Researcher: The target is an N-acetyltransferase domain-containing protein from an unclassified Streptomyces.

Target sequence: MSTHIPGLSGPGDECLLLVHVRQVVGQVHYRICTDCAQGVITALTLDERFLGSGLGTRALSHLRSRHPGLAWRSTLSMRTTRDLLRRMRIPTVMADTLCAHGPAAA

Starting minibinder: QRARRPGSIRVRLAHVATFALEGPITLFLKRAVSSADAARVRRSPERVLRAAMPVVRRMERRLRRLLRREGPEAELEEDVEVEVEVQ

The predicted pose of the binder on its target:
């Protein structure tokens, strides 16, 4: 088998996992479209004790640095994440305005 | 087909950063090895953490040493990937 599965970094499977003192305290779920150079955050959770602590900012900054050159968007509108996304200059968009490109199509 | 344990899945983790914020914080970029397993991995982040605990402990020890050398703002950034089995 000379062809690897394109989904090793596959769409919908990617997540930034935040671990504090051996506990999961947050997750950022996202998708990448390389054709449009876009990243879309589809879920974001952060333990309440870390709201306003700078953890969210640092986590998203690291995510951006790992995927340079992308325009980041979000489908989230929840109050608890809105200020963070605004500070990071990540606009909220409707899911139906996202590009039609699938994850790396076979 | 793979002759692995039934019901287990493999997850690829990339270490992104480890730093101090009221204790050690470790960031991982988590990817399922196959898309068929993605939903199970997504629903159980604690199982992924349990399987990744040796990596977490290693990063915590390295951070502690780095903080003593470079001060409280030090951050461990390492592009290390590991594959773990999640039960």
């Amino acid at each position: 088998m000379s062809t690897h599965i394109p989904g090793l970094s596959g769409p919908g499977d990617e997540c930034l996992l935040l671990v504090h003192v051996r506990q999961v305290v947050g997750q950022v779920h996202y998708r990448i479209c390389t054709d449009c150079a876009q990243g879309v955050i589809t879920a974001l959770t952060l333990d309440e004790r870390f709201l306003g602590s700078g953890l969210g900012t640092r986590a998203l900054s690291h995510l951006r640095s790992r995927h340079p050159g992308l325009a980041w968007r979000s489908t989230l509108s929840m109050r608890t994440t809105r200020d963070l996304l605004r500070r990071m200059r990540i606009p909220t968009v409707m899911a139906d305005t996202l590009c039609a490109h699938g994850p790396a199509a076979a | 087909q793979r002759a692995r344990r039934p019901g287990s899945i493999r997850v690829r983790l990339a270490h992104v950063a480890t730093f101090a914020l009221e204790g050690p914080i470790t960031l991982f970029l988590k990817r399922a090895v196959s898309s068929a397993d993605a939903a199970r991995v997504r629903r159980s982040p604690e199982r992924v953490l349990r399987a990744a605990m040796p990596v977490v402990r290693r990063m915590e020890r390295r951070l502690r040493r780095l903080l003593r050398r470079e001060g409280p703002e030090a951050e461990l950034e390492e592009d290390v990937e590991v594959e773990v089995e999640v039960q």

Modeller: Every structure and effect on binding described here comes from computation, with no experiment behind it.

Researcher: What happens with A to P at position 32 and L to F at position 49 of the binder?

Modeller: The variant ranks far lower, so the starting design remains the reference. On helix 2, F49 keeps the leucine's contacts with target V19, R22 and V24 but loses Q23. Salt bridges to target R58 and R66 also disappear. Position 32 hardly meets the target, but proline lacks a backbone NH and may disturb strand 2.

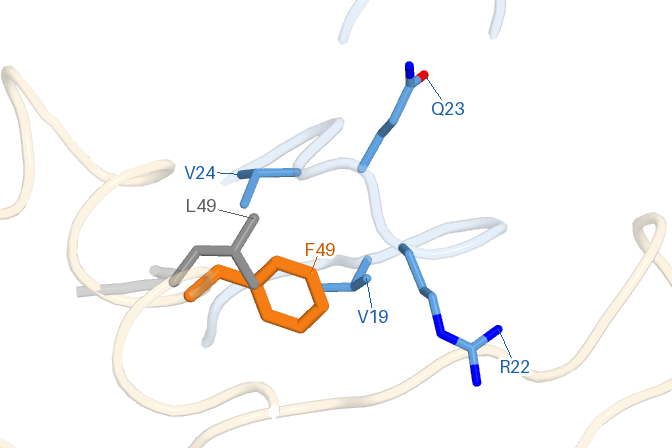
Binder L to F at 49 beside target V19, R22, Q23 and V24, with the old side chain gray, the new one orange and target residues blue. In every panel, a dashed line is a polar contact in that particular model; the description keeps to bonds found in a majority of the models.

Researcher: And L to Y at 27, with P to T at 45?

Modeller: The ranking is about level, and neither is kept. In a shifted pose, Y27 leaves the leucine's site against target L18, A59 and H62 for a backbone hydrogen bond with V19, while binder F28 reaches H62. T45 trades target Q27 for L17. Gains and losses seem to cancel.

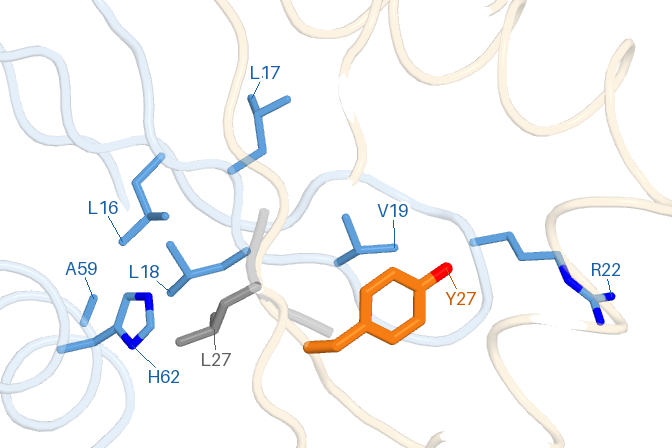
L to Y at 27, with target L16 to V19, A59 and H62.

Researcher: What about F to L at 19 and G to L at 23?

Modeller: Together they are predicted to be very damaging. Binder F19, on strand 1, lies against target L55 and R58, whereas the smaller leucine only grazes R58. L23 reaches R58 from its loop, but the pose moves and two salt bridges break, despite new ones elsewhere.

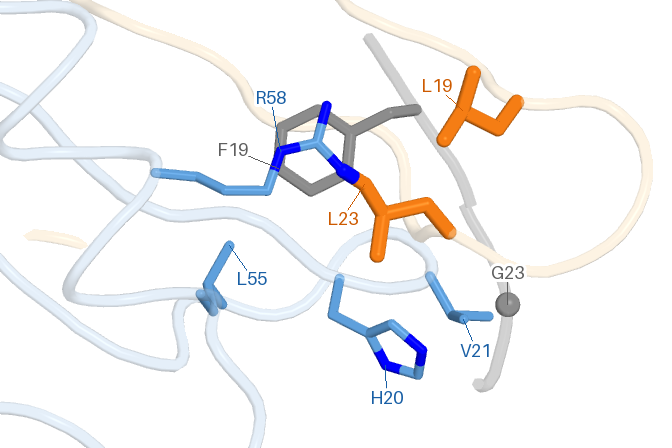
F to L at 19 and G to L at 23, with target H20, V21, L55 and R58.

Researcher: Suppose F to L at 19 comes with L to E at 29.

Modeller: That also ranks far lower. E29 swaps packing against target Y30 and R66 for a salt bridge with R66, and the pose shifts. L19 again loses L55. The lost aromatic ring is a shared suspect, though neither variant isolates it.

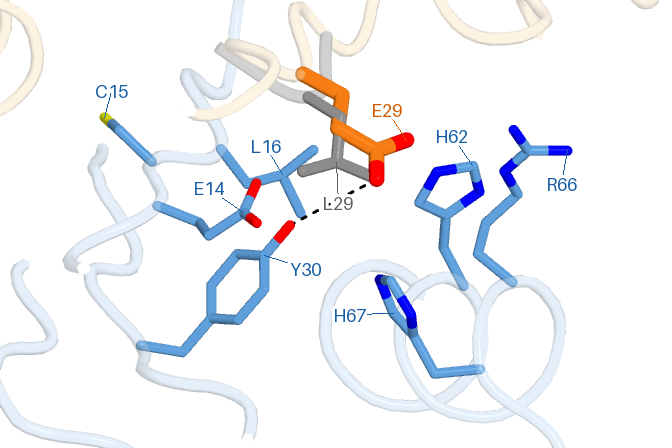
L to E at 29, with target L16, Y30, H62 and R66.

Researcher: How do P to G at 24 and V to F at 33 fare?

Modeller: They outperform in silico, and this variant becomes the reference. G24 gives up a backbone hydrogen bond with target V21. Loop residue 33, previously without steady contact, now bonds to the backbone of target D13 and rests against C15. Binder T26 also gains a hydrogen bond to target H20, L27 meets V19, and F28 meets H62. Strand 2 appears to have slid into a new pairing, which either mutation could favor.

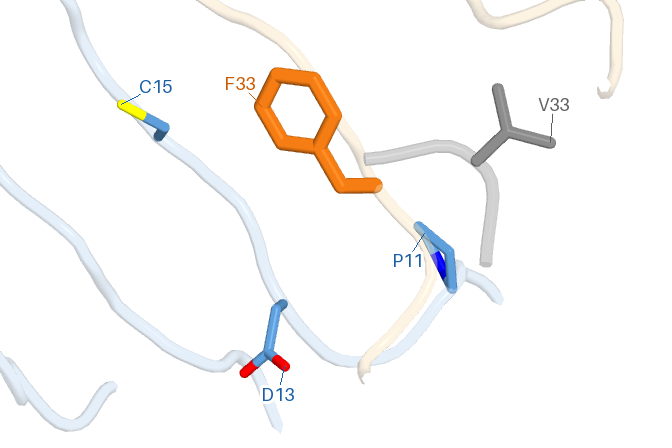
V to F at 33, with the old binder overlaid on the new pose, near target P11, D13 and C15.

Researcher: What of H to N at 15 and L to M at 27?

Modeller: The pair is expected to hurt and is dropped. N15 still touches target R66 but loses the histidine's hydrogen bond to it. M27 keeps the backbone bond to target V19 without the leucine's packing. Binder K30 loses contacts too, so the cause is hard to place.

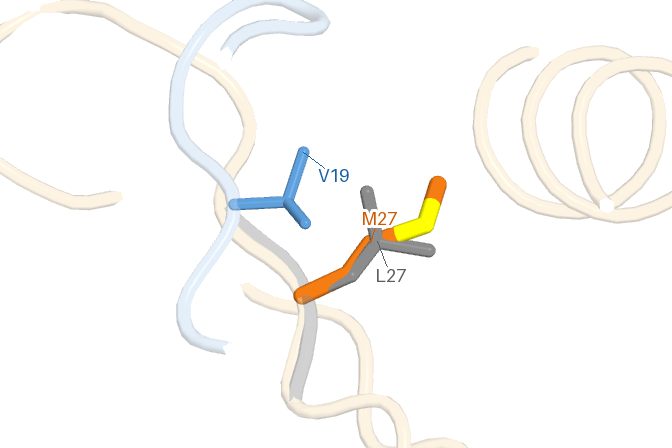
L to M at 27, beside target V19.

Researcher: And H to N at 15 with A to K at 17 and K to T at 30?

Modeller: These are predicted to be tolerated, leaving the reference unchanged. T30 gives up the lysine's salt bridge with target E14 and hydrogen bonds to Y30 and H67. N15 hydrogen-bonds to target H62 and the longer K17 leans on it, perhaps compensating.

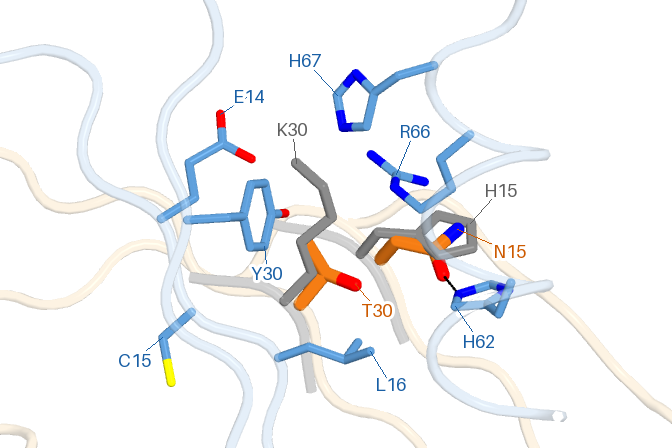
K to T at 30 and H to N at 15, with target E14, Y30, H62, R66 and H67.

Researcher: What do F to L at 28 and R to F at 31 do?

Modeller: The variant ranks higher, and both carry forward. L28 covers less than the phenylalanine but retains target L18, A59 and H62. F31 keeps the backbone bond with target C15 and adds packing against C15 and L17. A nonpolar ring plausibly suits that surface better than arginine, although the credit cannot be divided.

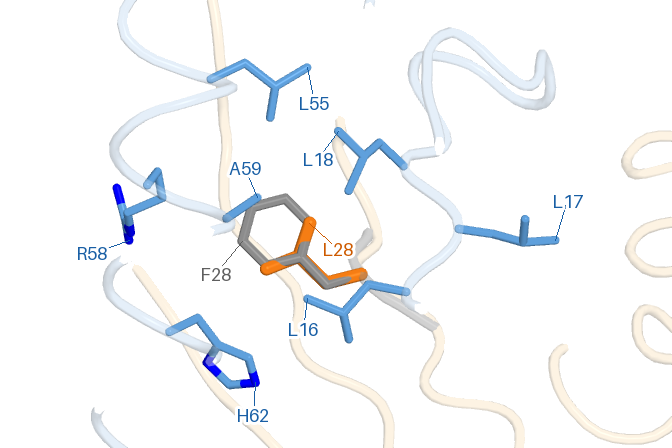
F to L at 28, with target L16, L18, L55, R58, A59 and H62.

Researcher: How about E to Y at 22, K to F at 30 and E to Q at 77?

Modeller: This underperforms badly in silico, and the binder cannot be placed reliably. In the reference, binder E22 only brushes target H20, while K30 and E77 form salt bridges with target E14 and R66. Removing both charges might matter, but no dependable new contacts can confirm it.

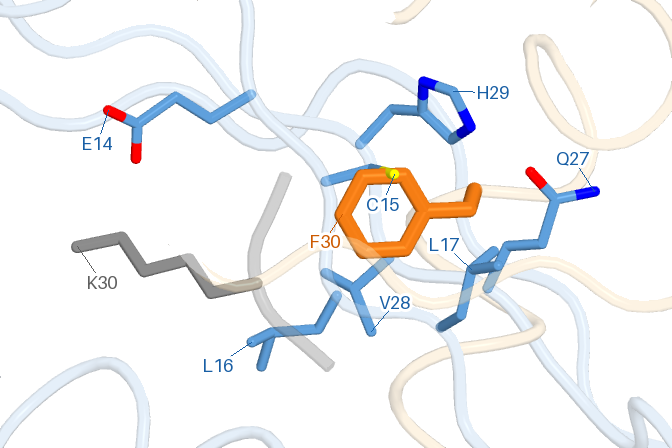
K to F at 30, with the variant overlaid on the earlier pose, near target E14 to L17 and Q27 to H29.

Researcher: And L back to F at 28, with F to M at 31?

Modeller: No real change is predicted, so the reference stays. F28 spreads again onto target L16, L55 and R58. M31 keeps the backbone bond to target C15 and the packing against L17. Both sites seem to accept more than one hydrophobic shape.

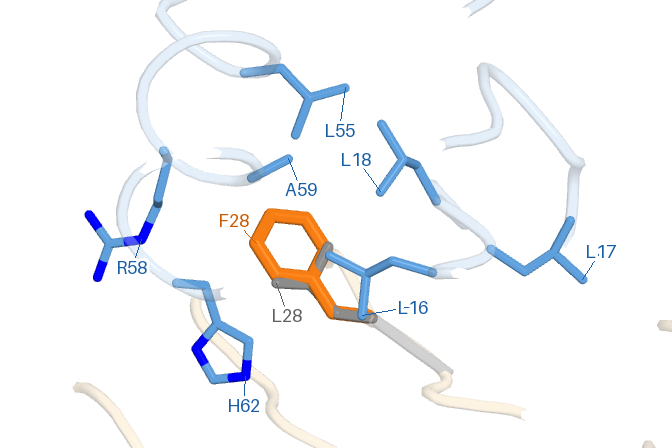
L to F at 28, with target L16, L18, L55, R58, A59 and H62.

Researcher: What about L to R at 28, S to D at 35 and E to K at 77?

Modeller: They are expected to hurt severely, and no trustworthy pose emerges. Judging from the reference, R28 would put a charge against target L18 and A59. D35, on helix 1, would face target D13, which the serine hydrogen-bonds to, and K77 would face target R66. Burying a charge or pairing like charges could each be costly.

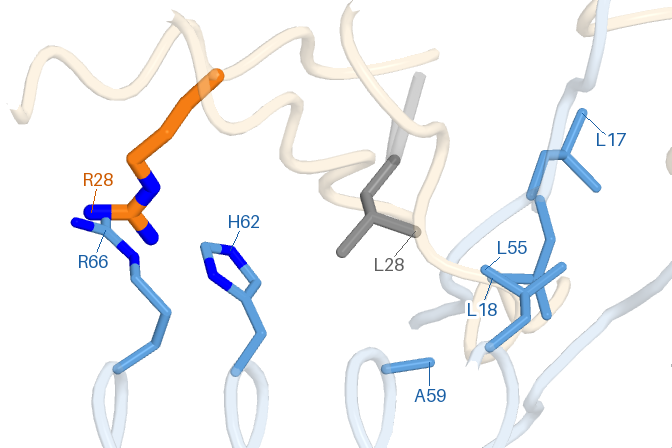
L to R at 28, with the variant overlaid on the earlier pose, near target L18, A59 and H62.

Researcher: Take H to N at 15, K to T at 30 and L to R at 67.

Modeller: This set is predicted to be advantageous and becomes the reference. N15 keeps a hydrogen bond to target H62 and contact with R66. T30 sheds the salt bridge to target E14, but also a positive charge near R66. Position 67, on helix 2, has no steady target contact before or after. The first two mutations appeared in a level variant on another background, and the contacts do not settle why this one gains.

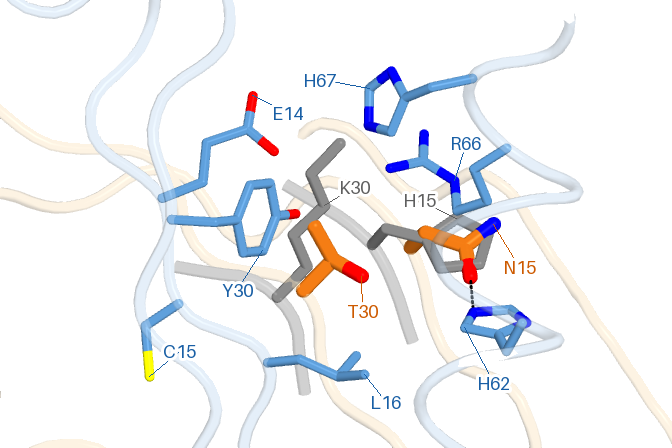
K to T at 30 and H to N at 15, with target E14, Y30, H62, R66 and H67.

Researcher: What if T returns to K at 30, and F to V at 33?

Modeller: It ranks about the same and is not adopted. K30 recovers its bonds to target E14, Y30 and H67. V33 retains the backbone bond with target D13 but loses packing against E14 and C15. The effects may offset each other, or both may be small.

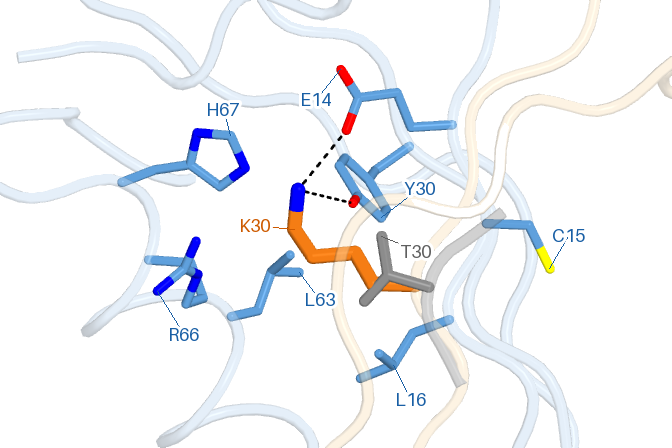
T to K at 30, with target E14, Y30, R66 and H67.

Researcher: And L to S at 21 with L to M at 27?

Modeller: They are predicted to be tolerated, with no gain to keep. S21 loses target L55, as does binder F19, and M27 again holds only the backbone bond to target V19. Those packing contacts look dispensable here.

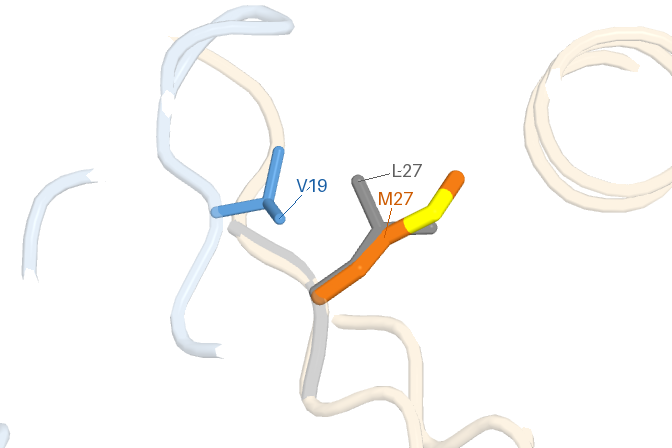
L to M at 27, beside target V19.

Researcher: How do E to Q at 22 and T to I at 26 compare?

Modeller: They come out level in silico, so the reference holds. Loop position 22 remains peripheral. I26 replaces a hydrogen bond to target H20 with packing against H20 and L55, apparently an even trade.

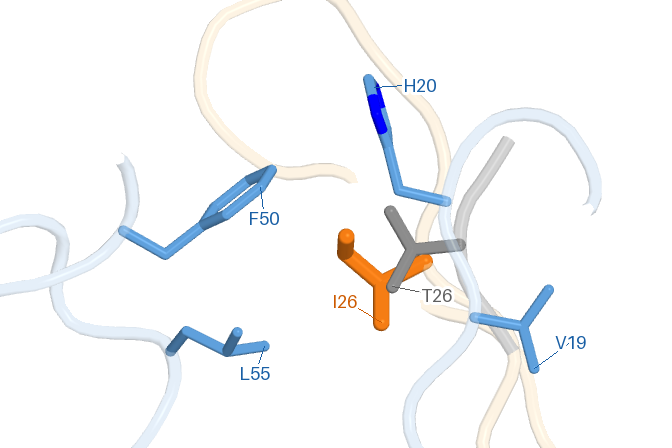
T to I at 26, with target V19, H20, F50 and L55.

Researcher: What about N to Y at 15 and T to I at 30?

Modeller: The variant ranks lower. Y15 touches target H62 without the hydrogen bond, and I30 settles against target L16, A59 and H62. The pose shifts, breaking backbone bonds to target V19 and V21. The added packing probably comes at the expense of strand pairing.

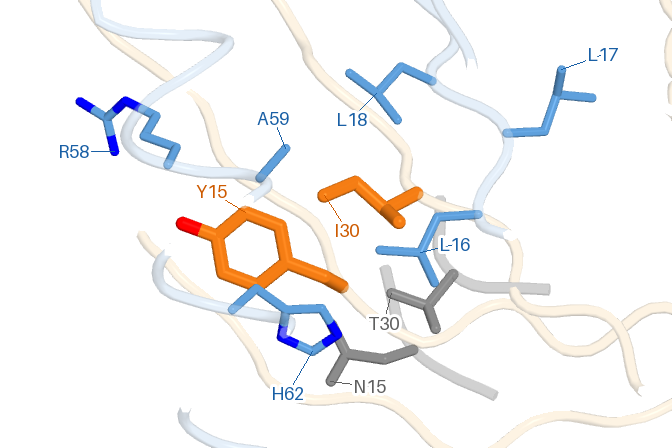
T to I at 30 and N to Y at 15, with the old binder overlaid on the new pose, near target L16, A59 and H62.

Researcher: And V to M at 11 with E to P at 46?

Modeller: These are predicted to be damaging. Position 11, on strand 1, has no steady target contact, and 46 loses only a glancing one with target V24. Direct contacts explain little, though either mutation might disturb the binder's fold, as proline can in a helix.

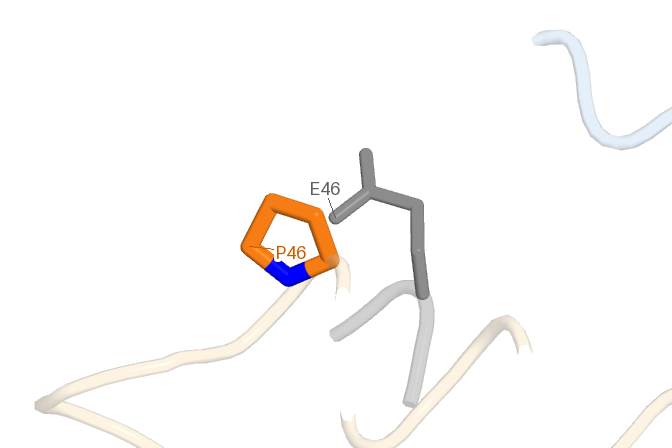
E to P at 46, with the old binder overlaid on the new pose and no target residue near enough to draw.

Researcher: How about L to V at 27, L to Q at 29 and F to L at 31?

Modeller: The trio underperforms in silico. These strand 2 positions lose their backbone bonds to target V19, L17 and C15 respectively, along with packing against V19 and L17. Binder L28 also leaves target L18 and A59. The side chains presumably help hold the backbones together.

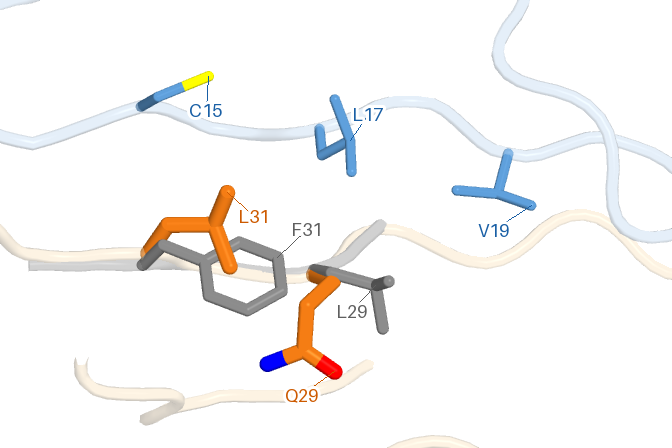
L to Q at 29 and F to L at 31, with target C15, L17 and V19.

Researcher: What happens with F to W at 19 and V to Y at 41?

Modeller: That is expected to hurt greatly. W19 still lies against target L55 and R58, but binder L21 loses L55. On helix 1, Y41 loses the valine's contact with target H29 and only skims Q27. Either larger side chain may fit poorly.

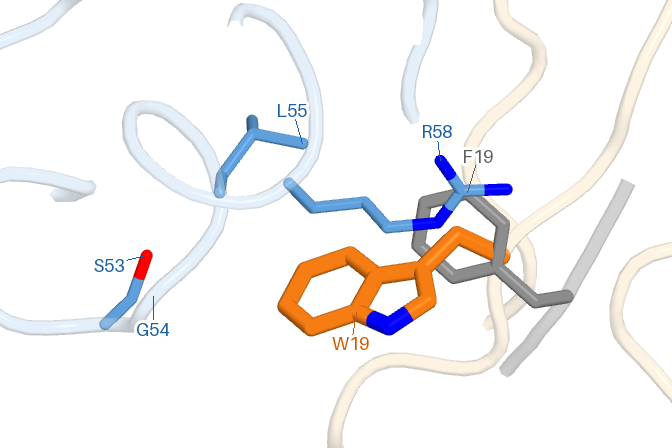
F to W at 19, with target S53, G54, L55 and R58.

Researcher: Which design comes out best, and what does this target want?

Modeller: The best carries N15, G24, L28, T30, F31, F33 and R67. It ranks far higher than the start, and its interface is predicted with confidence.

Final sequence: QRARRPGSIRVRLANVATFALEGGITLLLTFAFSSADAARVRRSPERVLRAAMPVVRRMERRLRRLRRREGPEAELEEDVEVEVEVQ

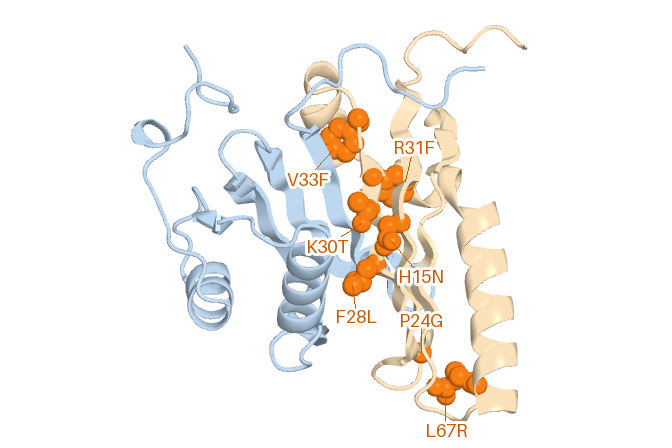
The whole final complex, with the target pale blue, the binder pale orange and side chains that differ from the start as orange spheres.

Modeller: The predictions favor a binder strand running along the target's edge, with positions 25, 27, 29, 31 and 33 making backbone bonds to target V21, V19, L17, C15 and D13. They favor nonpolar side chains at 27, 29 and 31 over target V19 and L17, and leucine or phenylalanine at 28 against target L18, A59 and H62. Binder F19 covers target L55 and R58, and every variant replacing it ranks far lower, though always with a second mutation.

Around this core, binder V41 meets target H29, and P45 and L49 meet V24. Acidic E60, E75 and D79 pair with target R22, R58 and R66. Position 15 suits asparagine or histidine, and 30 suits threonine or lysine.

Since mutations come in groups, the cautions are inferences. The predictions argue against charge at 28, like charges facing target D13 or R66, polar residues at 29, hydrophobic ones at 30, bulky rings at 41 or 49, and proline at 32 or 46.